# Minibinder design against a Sphingobacteriaceae IPExxxVDY family protein

Target sequence: MDILKPGNILRIPDYEFENGGEPRDKYLIVVDVSSEISLLLRVLTTSQIHVPEEKIMHGCRNEPENGLHYFMFEKERCIGTLAQSDFSFYKHTFILFRNNIKDLPIAPFILKYQGVAEHVCTLHAEEFARLKKCIRQNGRMADRSAKRNFPHLF

Starting binder: QISSEEWDELMQKYIEVASEYEEAEANDSDDESDTLELMDLWDEFEEVMEEALEVGLYKEFVDKYDELNA

Co-folded model of the target and the binder:
């Protein structure tokens, strides 16, 4: 099954780091896909980003004094669906754009994650549009290859 | 907890592999080994980045990366 479709949130359960440590669930968002390359966005596993609580808001935010440029999904907010089931993160969930958006060839991704990665929802169109607008606003942080392969997003 | 020297080494390795990937793609080279290595380093980089966030050193992490990638 091809889970690499724009707007999909993928979960890689019980991910193990190369140097050991406790397994943890890892989430990726598929931003766009060409014939051979996917553009992926990494969702952080931590909610501890040291931003004052009064400044934490759903959506696109910048804290330039701390070098933080991010999108936040508010805890327990429905952001997408799969087969008519609603999806939300149980905690405030952050996407930092620096070094967390990557263009990867589809074939190696499938080799590593086929049968492991799980499609957990497809973002609502309005949520995905907000995310893509935030990506464009932070496009200076994307690699040259990502901009070359997906110029319409940057 | 990871030391500053360990951060620098990881960042440098990641930058080197990412550069090799971009060069291979630009030359239409089909080297899956570079891509698989990049994916592994991208995951390891996340772990270090999140540690830096949790202990309040994210700005230092970013500044070191930018220094090495200059």

All structures and binding outcomes here are computed predictions, not laboratory measurements.

Design 1. M49N, in binder helix 2, ranks higher than the starting design. Met49 only grazes target Leu44, Leu96, Arg98 and Asn100, and Asn49 only grazes Asn99. Elsewhere, binder Glu25 gains a hydrogen bond to target Ser145, while binder Glu54 loses one to His50. A polar amide may suit this loosely packed spot, though the contacts do not clearly explain the gain. M49N is carried forward.

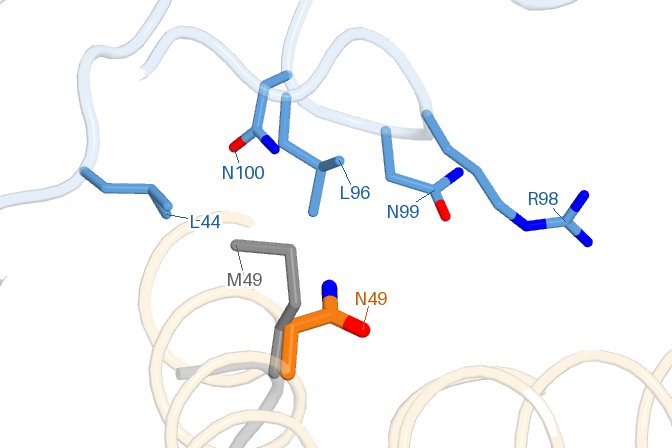
M49N near target Leu44, Leu96 and Arg98 to Asn100, with the old side chain gray, the new one orange and target residues blue. Dashes in these pictures mark polar contacts in a single prediction; the description keeps to bonds found in a majority of the models.

Design 2. F45W, also in helix 2, is predicted to impair binding relative to design 1. Both rings rest against target Asn99, so the larger one finds no new partner, and binder Asp43 loses its salt bridge to target Lys26. The extra bulk may disturb how the helix sits.

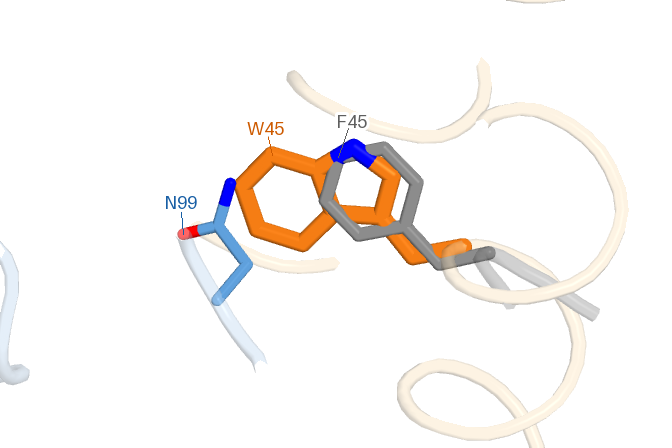
F45W beside target Asn99.

Design 3. W42V is expected to reduce affinity sharply. Trp42, in the middle of helix 2, lies against target Arg42, Asn100, Lys102 and Leu104 and hydrogen-bonds to the backbone of Asn99. Valine keeps Arg42 and Lys102 but loses the rest. It has neither the indole's broad face nor its NH donor, which probably accounts for the drop.

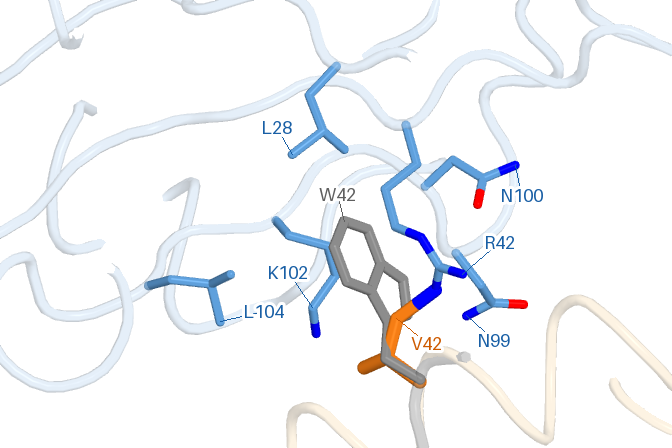
W42V among target Arg42, Asn99, Asn100, Lys102 and Leu104.

Design 4. M39E ranks lower than the best design so far. Met39, in helix 2, nestles against target Leu104, Pro108 and Lys112, whereas glutamate keeps only Leu104 and forms no salt bridge with the lysine. Binder Asp43 also loses salt bridges to target Arg42 and Lys112. A carboxylate is likely a poor match for this largely nonpolar patch.

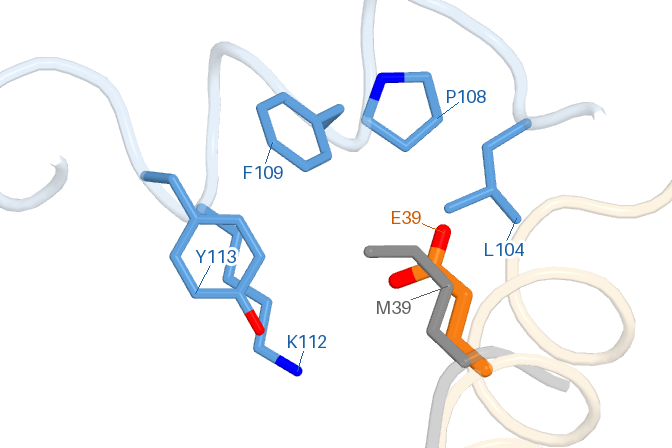
M39E with target Leu104, Pro108, Phe109, Lys112 and Tyr113.

Design 5. W42H is computed to be strongly unfavorable. Histidine preserves tryptophan's hydrogen bond to the target Asn99 backbone and its contact with Lys102, but loses Arg42, Asn100 and Leu104. Together with design 3, this suggests that the site needs the surface of a large ring, and that the hydrogen bond alone is not enough.

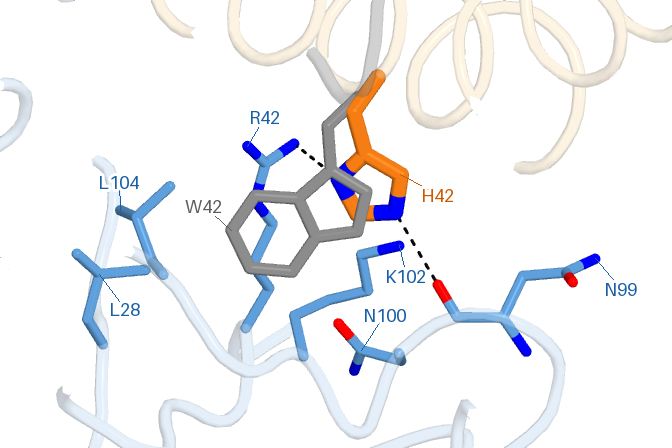
W42H among target Arg42, Asn99, Asn100, Lys102 and Leu104.

Design 6. E47P is expected to give a much weaker binder. Glu47 only brushes target Phe17, and the variant cannot be placed reliably on the target, so its contacts are unknown. Proline lacks the backbone NH that a helix needs, and it probably distorts helix 2, which carries most of the interface.

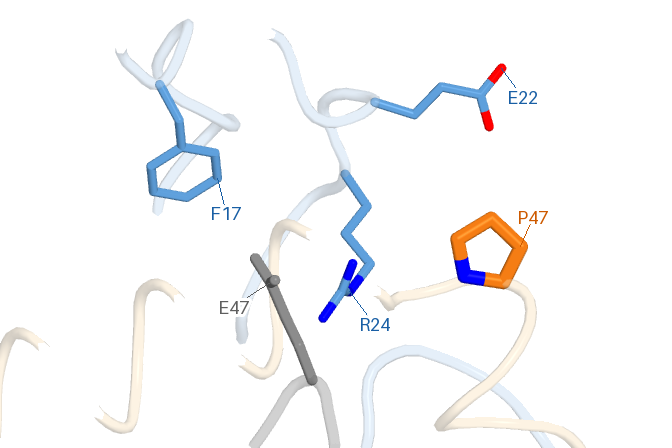
E47P laid onto the earlier design's pose, near target Phe17, Glu22 and Arg24.

Design 7. T35V leaves predicted binding about the same. Both side chains sit against target Pro105 and Pro108 from the early part of helix 2. They are similar in shape, and the threonine hydroxyl seems unimportant against these nonpolar rings. The mutation is not kept.

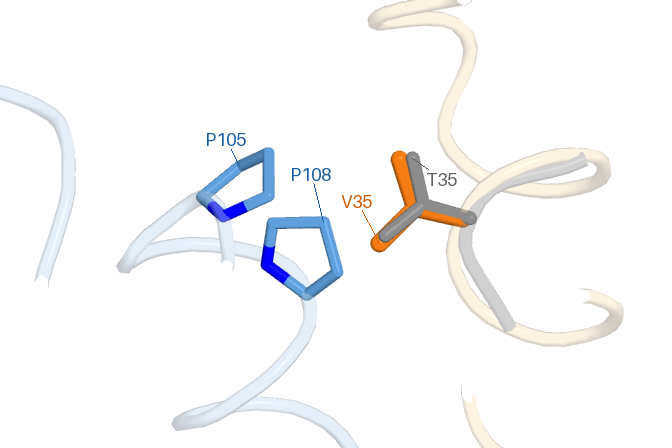
T35V against target Pro105 and Pro108.

Design 8. L53Y is predicted to impair binding. Leu53, late in helix 2, makes light contact with target Leu44, Gln48, Ile49, Leu68 and Leu96. Tyrosine presses more closely against Leu44, Ile49 and Leu96, so lost packing does not explain the result. A rigid ring may fit this hydrophobic patch less comfortably than leucine does.

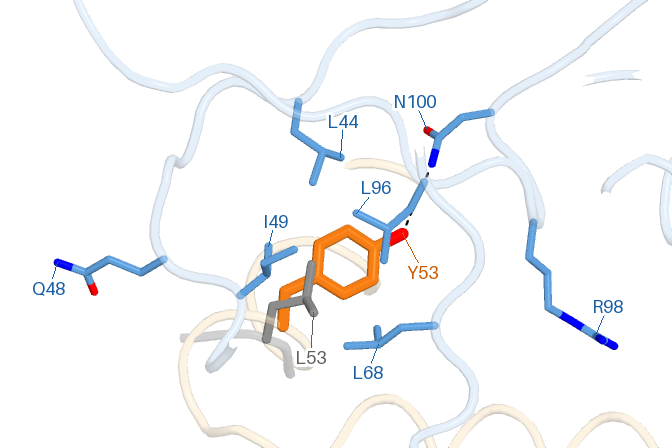
L53Y among target Leu44, Gln48, Ile49, Leu68 and Leu96.

Design 9. E25K, in helix 1, is expected to enhance affinity. Glu25 has a salt bridge to target Lys102 and a hydrogen bond to Ser145, but lies close to the like charges of Asp103 and Asp143. Lysine gives up both bonds and pairs with Asp143 instead. Relief of that repulsion plausibly outweighs the losses. This design, M49N+E25K, becomes the best design so far.

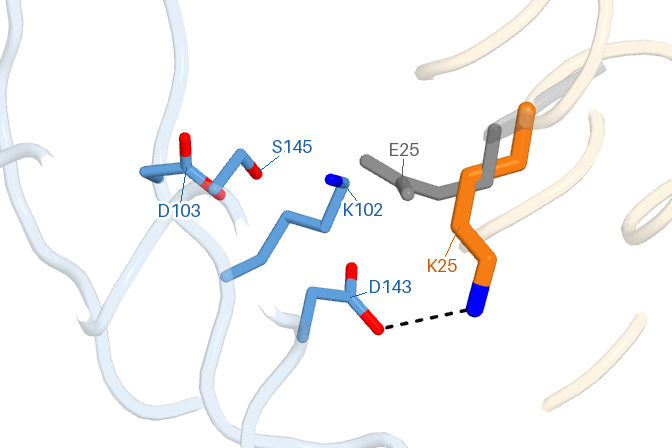
E25K with target Lys102, Asp103, Asp143 and Ser145.

Design 10. M39Q ranks lower than design 9. Here Met39 touches target Leu104, Pro108, Phe109, Lys112 and Tyr113, while glutamine retains just Leu104 and Lys112. Binder Lys25 also loses its salt bridge to target Asp143. Since a neutral amide is unfavorable as well as glutamate, the patch appears to want a hydrophobic side chain.

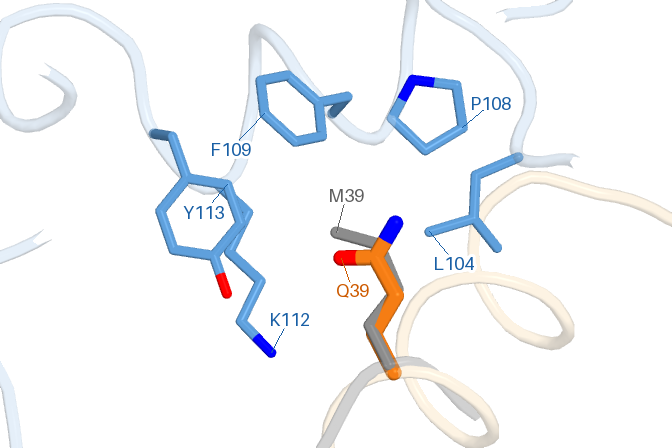
M39Q with target Leu104, Pro108, Phe109, Lys112 and Tyr113.

Design 11. N49Q is computed to be roughly neutral. Asn49 has no consistent target partner in the best design so far, and the longer glutamine only skims Leu96, Arg98, Asn99 and Asn100. Either amide seems acceptable. The salt bridge from binder Lys25 to target Asp143 disappears here too, hinting that removing Glu25 matters more than forming that pair. Asn49 stays.

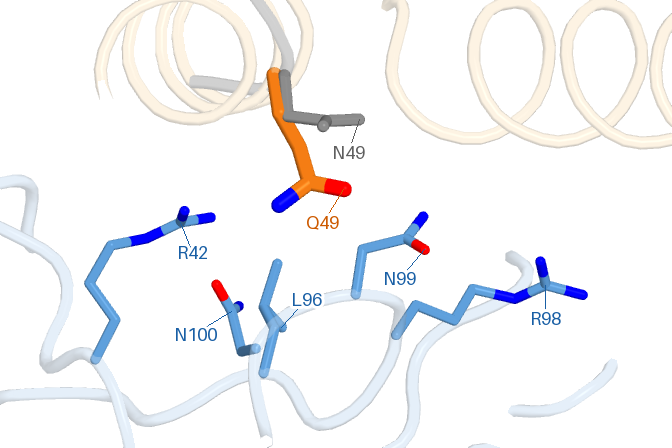
N49Q near target Arg42, Leu96 and Arg98 to Asn100.

Design 12. K13R, in helix 1, ranks about level with the best design so far. Lys13 makes no lasting contact with the target, and arginine just reaches Asn19. The swap preserves a flexible, positive side chain at the margin of the interface, and it is not carried forward.

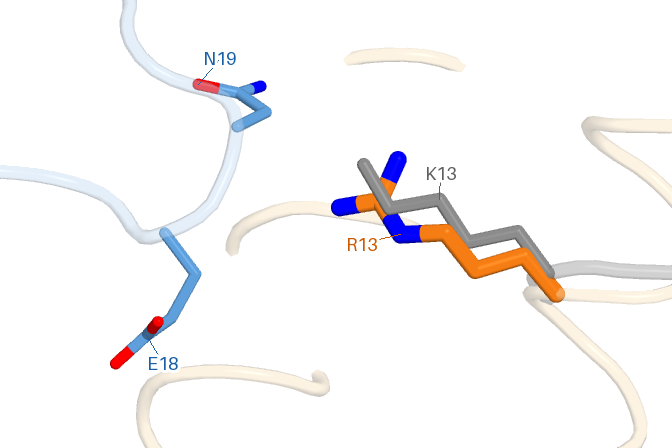
K13R near target Glu18 and Asn19.

Design 13. L53F is predicted to impair binding severely. Leu53 rests against target Ile49 and Leu96; phenylalanine loses Ile49 and meets Leu44, Thr46, Leu68, Phe94 and Leu96. Meanwhile, binder Glu50 loses its packing and hydrogen bonds with target Thr45. As with tyrosine, the ring may be too bulky, in this case apparently at the expense of a neighboring polar anchor.

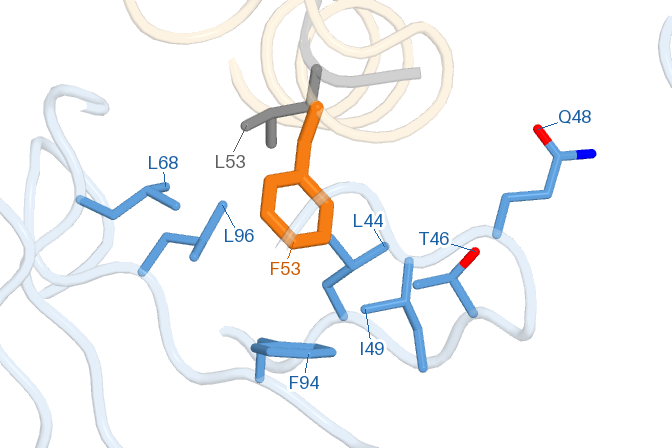
L53F among target Leu44, Thr46, Ile49, Leu68, Phe94 and Leu96.

Design 14. E32Q, near the start of helix 2, makes little difference to expected affinity. Glu32 lies against target Leu111, and glutamine keeps that contact and adds Pro108. With no salt bridge at stake, the charge appears dispensable. Glu32 is retained.

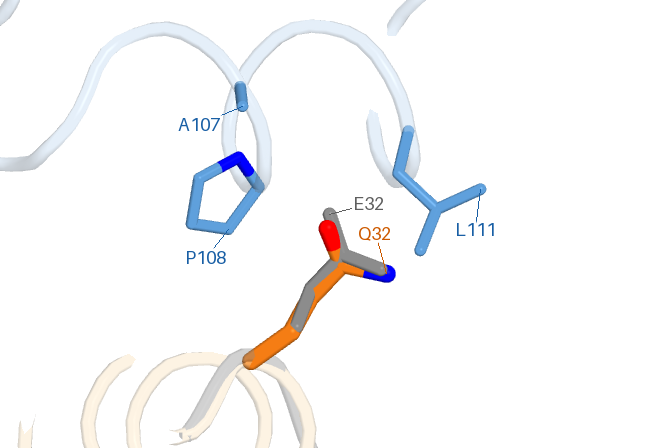
E32Q beside target Ala107, Pro108 and Leu111.

Design 15. F45L ranks about the same as the best design so far. Leucine leans on target Asn99 just as phenylalanine does, so an aromatic ring seems unnecessary. Read with design 2, this suggests that the position accepts a moderate hydrophobic side chain more readily than a very large one. Phe45 remains.

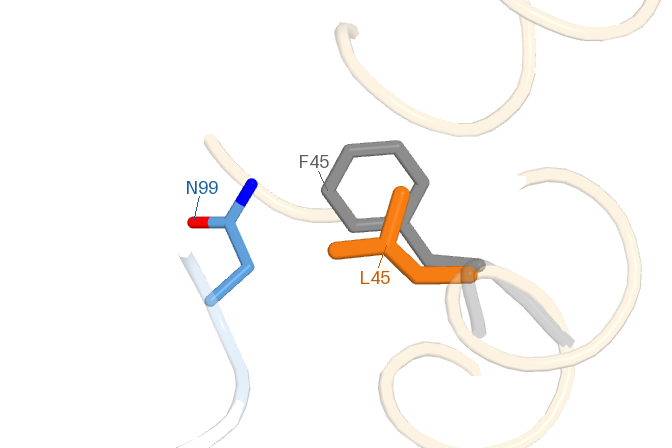
F45L beside target Asn99.

Design 16. K13Y is computed to be unfavorable. Neither lysine nor tyrosine holds a contact with the target, and binder Asp43 even gains a salt bridge to target Lys112, so the contacts do not explain the decline. Given that arginine is tolerated, a positive or flexible side chain may suit this part of helix 1.

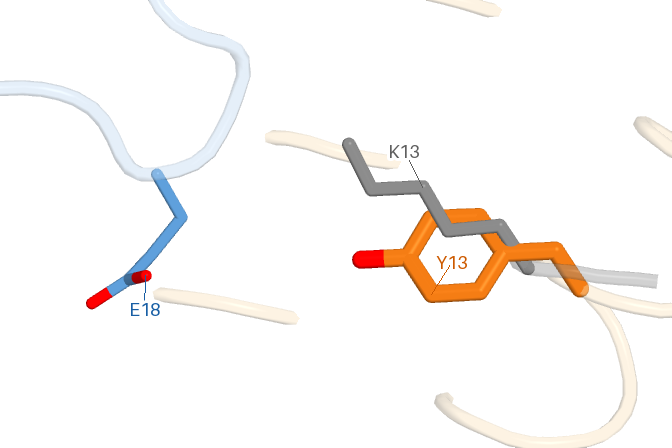
K13Y near target Glu18.

The best design overall is design 9, M49N+E25K. It ranks far higher than the starting design, and its interface is predicted with confidence.

Final binder: QISSEEWDELMQKYIEVASEYEEAKANDSDDESDTLELMDLWDEFEEVNEEALEVGLYKEFVDKYDELNA

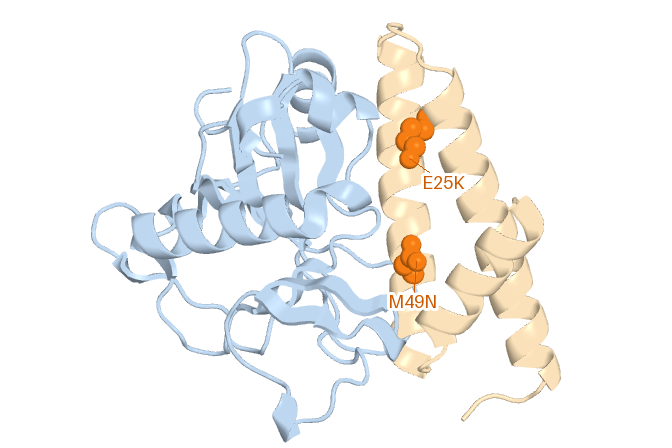
The final complex, with the target pale blue, the binder pale orange and the side chains that differ from the start as orange spheres.

The predictions favor an unbroken helix 2 carrying well-fitted hydrophobic side chains. Binder position 42 wants tryptophan's large ring against target Arg42, Asn100, Lys102 and Leu104. Position 39 favors methionine over polar replacements in the patch around target Leu104, Pro108 and Phe109. Position 53 favors leucine over aromatic rings beside target Ile49 and Leu96. Away from this core, lysine is preferred to glutamate at binder position 25, near target Asp103 and Asp143, and a polar amide to methionine at position 49.

Other modelled contacts are not tested by mutation. Binder Asp40, Asp43 and Asp66 form salt bridges with target Lys112, Lys26 and Arg42, and Arg98, respectively. Binder Glu50 and Glu54 hydrogen-bond to the target loop containing Thr45 and Thr46, and Tyr58 in helix 3 covers target Leu68 and Leu96.

Conservative swaps at binder positions 13, 32, 35 and 45 are predicted to change little. The predictions argue against proline within helix 2, smaller residues at 42, polar residues at 39, aromatic rings at 53, tryptophan at 45, tyrosine at 13 and a negative charge at 25.